# Reshaping a nanobody against diphthamide biosynthesis protein 3

The target was diphthamide biosynthesis protein 3 from Alveolata, or a domain of it: MIVESNYKAVETFDVIYEEVNLIDFEFDESIKTFFYPCPCGDIFEVTLEDLFKGENILKCPSCSLTIKILYTPEELHKYT

The starting binder was a 116-residue nanobody: QLQLVESGGGLVQAGGSLRLSCTASGSSLIMGWFRQGPGKEREFVAVILKRSLTPYYVDSVKGRFTISRDNAKNTLYLQMNSLKSEDTAVYYCAAYSALRSGFAYWGKGTRVTVSS

Here is the predicted structure of the unmutated complex.
Amino acid sequence: MIVESNYKAVETFDVIYEEVNLIDFEFDESIKTFFYPCPCGDIFEVTLEDLFKGENILKCPSCSLTIKILYTPEELHKYT
Amino acid sequence: QLQLVESGGGLVQAGGSLRLSCTASGSSLIMGWFRQGPGKEREFVAVILKRSLTPYYVDSVKGRFTISRDNAKNTLYLQMNSLKSEDTAVYYCAAYSALRSGFAYWGKGTRVTVSS
Repeated sequence: MIVESNYKAVETFDVIYEEVNLIDFEFDESIKTFFYPCPCGDIFEVTLEDLFKGENILKCPSCSLTIKILYTPEELHKYT
Repeated sequence: QLQLVESGGGLVQAGGSLRLSCTASGSSLIMGWFRQGPGKEREFVAVILKRSLTPYYVDSVKGRFTISRDNAKNTLYLQMNSLKSEDTAVYYCAAYSALRSGFAYWGKGTRVTVSS
């Protein structure tokens, strides 16, 4: 039997500028949001809720750079 | 509202140094310096995180400028060494607002003039 080799659609976000550990983000407890600077002078933002949904690739609001956030489920739960 | 007041600007010869200060009326997770040269748009210079104190710089100032902050005094600093004529600008202290998703708080600026 054959058939296997299907490939999925390529997302425009396949190119990652940097992989960043979650511990290196600044965290605001009051709004449960993480922040990391972009080389362009803007800021990457992601909420704890979004990270639980698996949204671990962020695009800079001002430029084309993207980052991938590295964490384990155990690390993520420490912020709850 | 968060208030920011810069100081330390002045006239300096190329190759010289200046130290800028910015006092804030409160705390912000991300603070930074921006500058606007004659006839130019405002540009990013450096930012620093509150907790880790990790700095980030525009390429043109790396190795020459050092951003730092004193969280106990709500004070931000910019040490500028090896100054060049292209560093001539009004330097603005800025603070990030997580609620507004942007640098929402700005000082009035301090002028730095680098003469050859």

The site lay mostly on the target's strands and neighbouring loops, where the nonpolar Phe35, Pro37 and Ile43 sat among the acidic Glu26, Asp28 and Glu45. Residues are numbered sequentially along each chain, not by an antibody scheme.

All structures and binding outcomes here were computed rather than measured. Each candidate was built from, and compared with, the best design so far: the baseline.

## 1. Positions 47 and 51

With tryptophan in place of Val47 and histidine in place of Arg51, the binder was predicted to bind less tightly. Val47 had rested on the target's Pro37, while Arg51's backbone hydrogen-bonded to target Glu26. The candidate could not be placed reliably, so crowding by the bulky tryptophan was only one possible cause. The starting design remained the baseline.

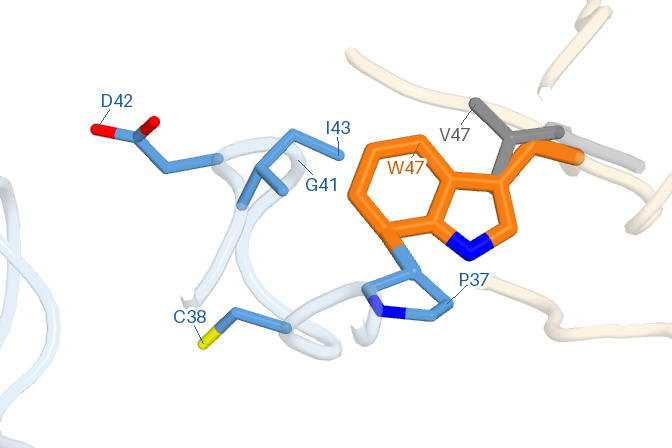
Tryptophan (orange) in place of Val47 (gray), with target residues including Pro37, Gly41 and Ile43 in blue. Here and below, any dashes link polar atoms that lie close in one sampled model; the text follows the consensus of the predictions, so the two can differ.

## 2. Positions 98 and 103

The binder carrying proline in place of Ala98 and tryptophan in place of Phe103 outperformed the baseline in predicted binding. Proline kept alanine's contact with the target's Phe35 and also reached its Asp28. Tryptophan still lay against target Ile43 and added a hydrogen bond to the target backbone at Gly41, something phenylalanine's ring cannot do without an NH group. Either gain may have helped, and both substitutions were carried forward.

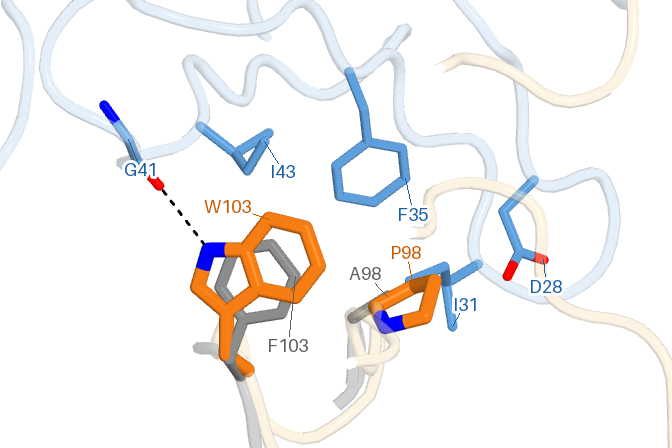
Proline in place of Ala98 and tryptophan in place of Phe103, with target Asp28, Phe35, Gly41 and Ile43.

## 3. Position 101

When the binder carried aspartate in place of Ser101, its predicted affinity fell sharply. Serine had hydrogen-bonded to the target's Glu45, whereas aspartate put a negative charge beside that same acid. Trading a hydrogen bond for repulsion probably explained the loss, and serine stayed.

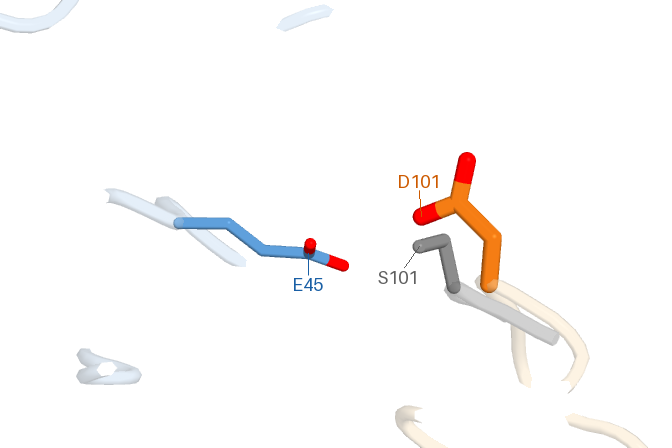
Aspartate in place of Ser101, with target Glu45.

## 4. Positions 29 and 98

In short, the prediction for lysine in place of Leu29 and phenylalanine in place of Pro98 was far worse. Both original residues had touched the target's Asp28, and proline had also met its Phe35. Lysine might seem a natural partner for an aspartate, but no dependable structure emerged to show such a pairing. Neither substitution was kept.

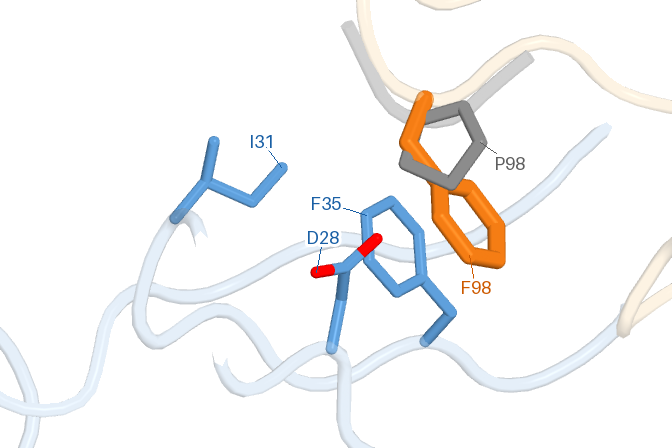
Phenylalanine in place of Pro98, with target Asp28, Ile31 and Phe35.

## 5. Positions 49 and 98

With tryptophan in place of Leu49 and leucine in place of Pro98, the binder was expected to bind far less tightly. Leu49 had nestled against the target's Glu26 and Pro37, and Pro98 against its Asp28 and Phe35. The larger replacements may not have fitted, though their placement was uncertain. The baseline stood.

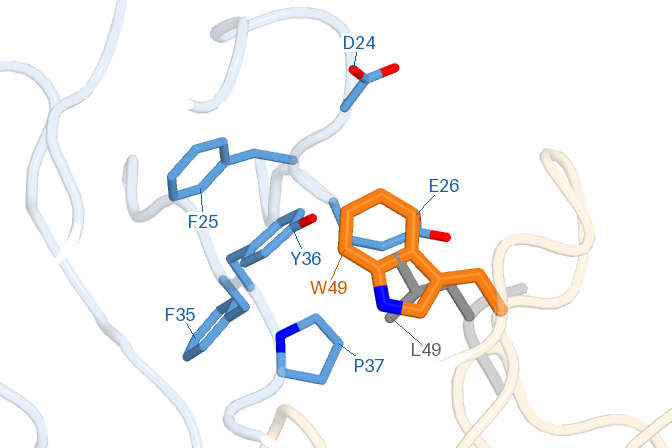
Tryptophan in place of Leu49, with target residues including Glu26, Phe35 and Pro37.

## 6. Positions 51 and 52

The candidate carrying glutamate in place of Arg51 and tyrosine in place of Ser52 badly underperformed the baseline in modelled binding. Arg51 had hydrogen-bonded to the target backbone at Ile23 and Phe25, and through its own backbone to target Glu26, which Ser52 only grazed. Glutamate's side chain cannot donate such bonds and may have been repelled by this acidic stretch. The new contacts were unresolved, and the pair was dropped.

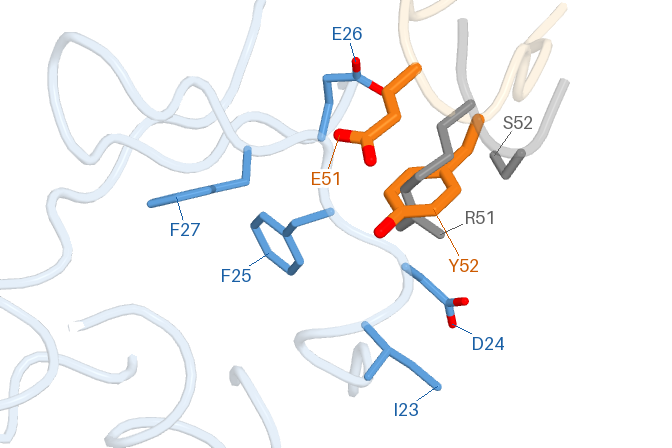
Glutamate in place of Arg51 and tyrosine in place of Ser52, with target Ile23 through Phe27.

## 7. Positions 49 and 103

When the binder took threonine in place of Leu49 and phenylalanine in place of Trp103, its computed affinity fell. Threonine still touched the target's Glu26 and Pro37. Phenylalanine still met target Ile43 but lost the hydrogen bond to target Gly41. Elsewhere, binder Tyr56 gained contact with target Pro39, while binder Ile30 parted from target Phe35. The missing bond and threonine's smaller nonpolar surface were both plausible costs. The baseline was unchanged.

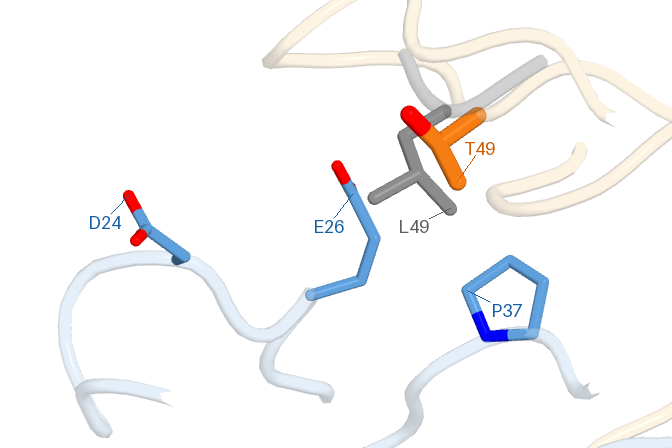
Threonine in place of Leu49, with target Asp24, Glu26 and Pro37.

## 8. Positions 51 and 98

The computed verdict on leucine in place of Arg51 and arginine in place of Pro98 took two words: much worse. Leucine could not reproduce arginine's side-chain hydrogen bonds to the target backbone at Ile23 and Phe25. Meanwhile, a long, flexible chain replaced the compact ring that had met the target's Asp28 and Phe35. Without a trustworthy model of the complex, the cause stayed open. Both substitutions were discarded.

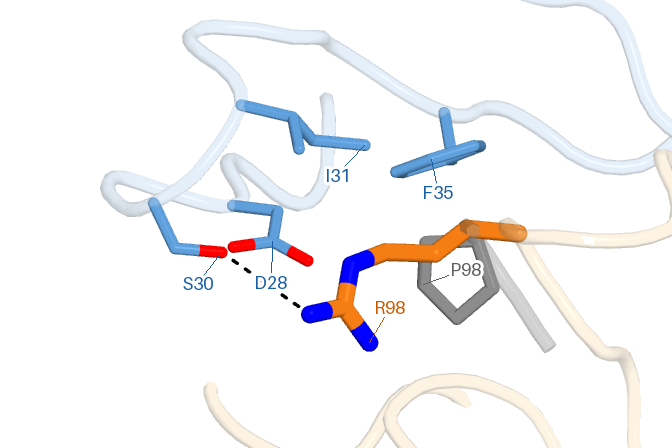
Arginine in place of Pro98, with target Asp28, Ser30, Ile31 and Phe35.

## 9. Position 101

With tyrosine in place of Ser101, the binder was predicted to hold the target far more weakly, and no clear binding arrangement emerged. Tyrosine has a hydroxyl too, but carries it much farther from the backbone. Together with the aspartate result, this suggested that bonding to the target's Glu45 from here called for a small, uncharged donor. Serine was retained.

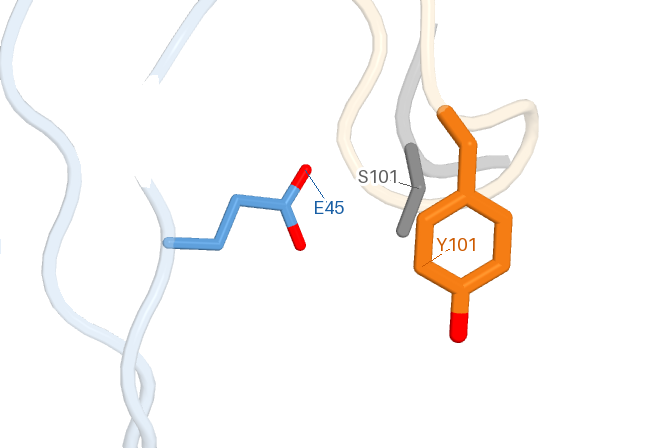
Tyrosine in place of Ser101, with target Glu45.

## 10. Positions 49 and 103

The binder carrying lysine in place of Leu49 and leucine in place of Trp103 fell far short of the baseline in predicted binding. Lysine brought a charge where leucine had lain against the target's Glu26 and Pro37. Removing tryptophan took away the ring that covered target Ile43 and bonded to target Gly41. Either could have hurt, but the modelled complex was too uncertain to tell. Neither went forward.

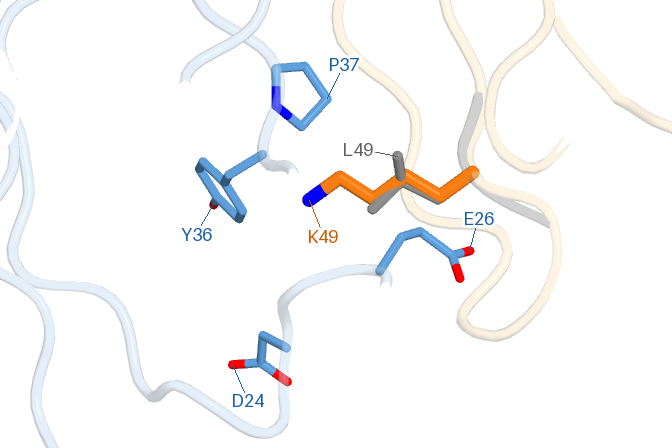
Lysine in place of Leu49, laid onto the earlier design's pose, with target Asp24, Glu26, Tyr36 and Pro37.

## 11. Positions 54 and 102

When the binder carried valine in place of Thr54 and arginine in place of Gly102, its predicted affinity rose. Neither position touched the target consistently before or after, so their own contacts did not explain the gain. Binder Tyr56 did acquire a hydrogen bond to target Glu18, perhaps through a small shift nearby. This candidate became the baseline.

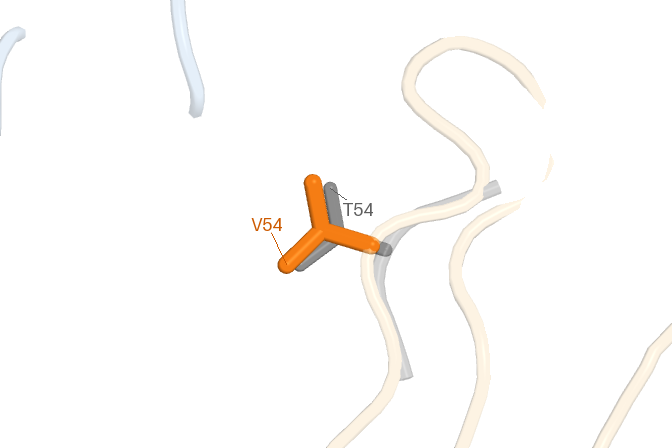
Valine in place of Thr54, with no target residue close enough to draw.

## 12. Position 96

Put briefly, the prediction for methionine in place of Tyr96 was far worse. Tyrosine had done two jobs, leaning on the target's Phe35 and Ile43 while hydrogen-bonding to its Glu45. Methionine offers neither a flat ring nor a hydroxyl, which may be why the candidate found no convincing position on the target. Tyrosine stayed.

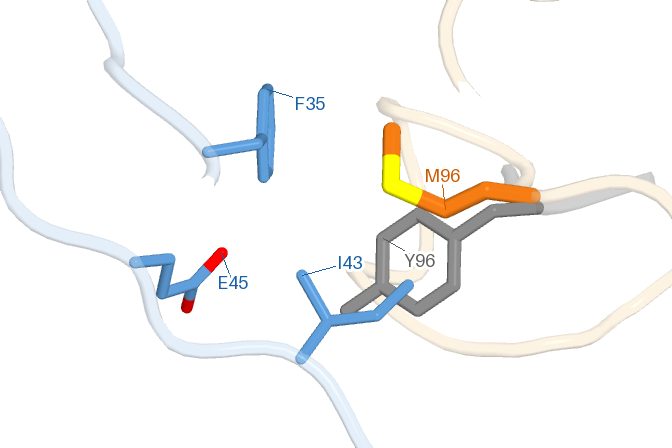
Methionine in place of Tyr96, with target Phe35, Ile43 and Glu45.

## 13. Positions 98 and 103

With tyrosine in place of Pro98 and serine in place of Trp103, modelled binding was much weaker. Proline had fitted against the target's Asp28 and Phe35, and tryptophan had bonded to its Gly41 backbone. Tyrosine may have been too large and serine too short, although no reliable structure showed this. The baseline held.

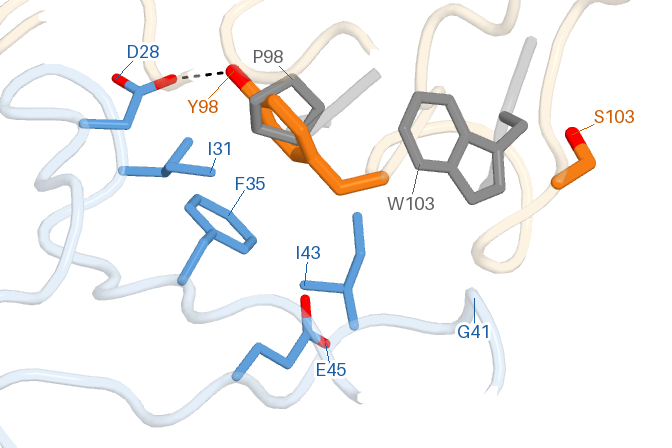
Tyrosine in place of Pro98 and serine in place of Trp103, with target residues including Asp28, Phe35, Gly41 and Ile43.

## 14. Positions 28 and 53

The candidate carrying proline in place of Ser28 and glycine in place of Leu53 beat the baseline in computed binding. Contacts gave no explanation, since neither position engaged the target steadily in either design. Proline restricts a backbone and glycine frees it, so loop shape may have mattered. Both substitutions joined the baseline.

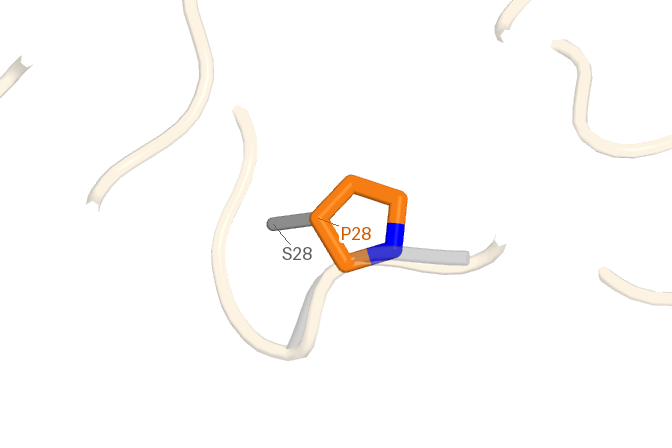
Proline in place of Ser28, with no target residue near enough to show.

## 15. Position 99

When the binder took serine in place of Leu99, its expected affinity held roughly steady. Both side chains merely brushed the target's Ile31, so there was probably little packing to lose. The baseline kept leucine.

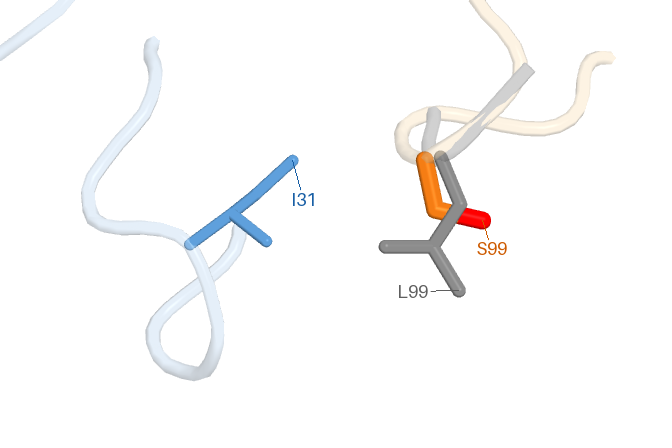
Serine in place of Leu99, with target Ile31.

## 16. Positions 29 and 56

Summed up, the prediction for phenylalanine in place of both Leu29 and Tyr56 was much worse. Binder position 29 kept its contacts with the target's Glu26 and Asp28. At position 56, the ring still rested on target Tyr36 and Pro37, but lost its contact with target Pro39 and the hydrogen bonds to target Glu18 and Tyr36. The missing hydroxyl was a likely contributor, though it was never tested alone. The pair was set aside.

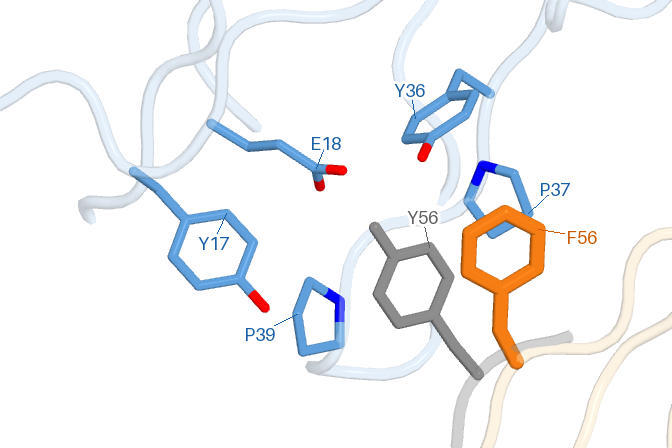
Phenylalanine in place of Tyr56, with target residues including Glu18, Tyr36, Pro37 and Pro39.

## 17. Position 55

With threonine in place of Pro55, the binder was predicted to bind more tightly. Neither residue made lasting contact with the target. Nearby, however, binder Ser52 now touched target Asp24, hydrogen-bonded to that residue's backbone, and used its own backbone to bond to target Glu26. Removing proline's constraint may have let the loop settle against the target. Threonine was kept.

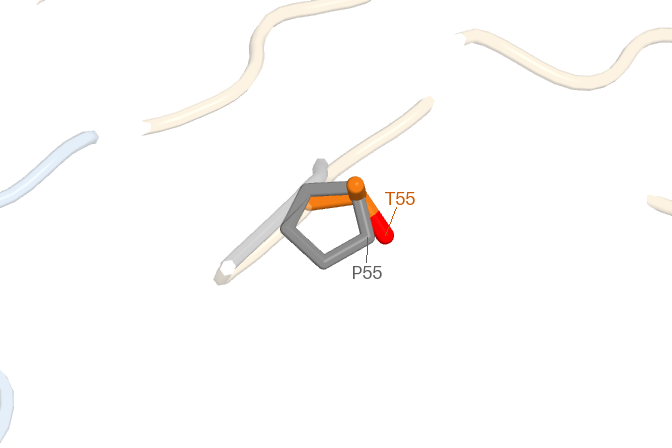
Threonine in place of Pro55, with no target residue within drawing range.

## What this target wants from a binder

Candidate 17 was the best overall, with far better predicted binding than the start: QLQLVESGGGLVQAGGSLRLSCTASGSPLIMGWFRQGPGKEREFVAVILKRSGVTYYVDSVKGRFTISRDNAKNTLYLQMNSLKSEDTAVYYCAAYSPLRSRWAYWGKGTRVTVSS

It differed from the starting nanobody by carrying Pro28, Gly53, Val54, Thr55, Pro98, Arg102 and Trp103.

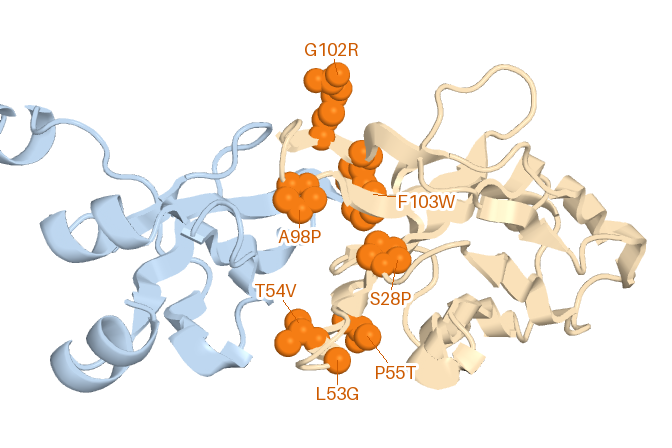
The final complex, with the target in pale blue, the binder in pale orange and side chains that differ from the start as orange spheres.

The predictions favored nonpolar cover for the target's Phe35, Pro37 and Ile43, supplied in part by the binder's Ile30, Val47, Leu49 and compact Pro98. They also favored aromatic residues that could both pack and hydrogen-bond: binder Tyr56, Tyr96 and Trp103 reached the target's Glu18, Glu45 and Gly41 backbone, respectively.

The preferred polar contacts were a small, neutral serine at binder position 101, facing target Glu45, and arginine at 51, reaching the target backbone at Ile23 and Phe25. In the final model, the backbone of binder residues 50 to 52 also held target Glu26. Substitutions at positions without steady contacts improved predicted binding too, possibly by shaping the loops.

The predictions argued against an acid or a large ring at binder position 101, and against methionine at 96. Candidates with bulkier residues at 98, or without Leu49, Arg51, Tyr56 or the acquired Trp103, also lost ground, although those substitutions came in pairs and their individual costs remained uncertain.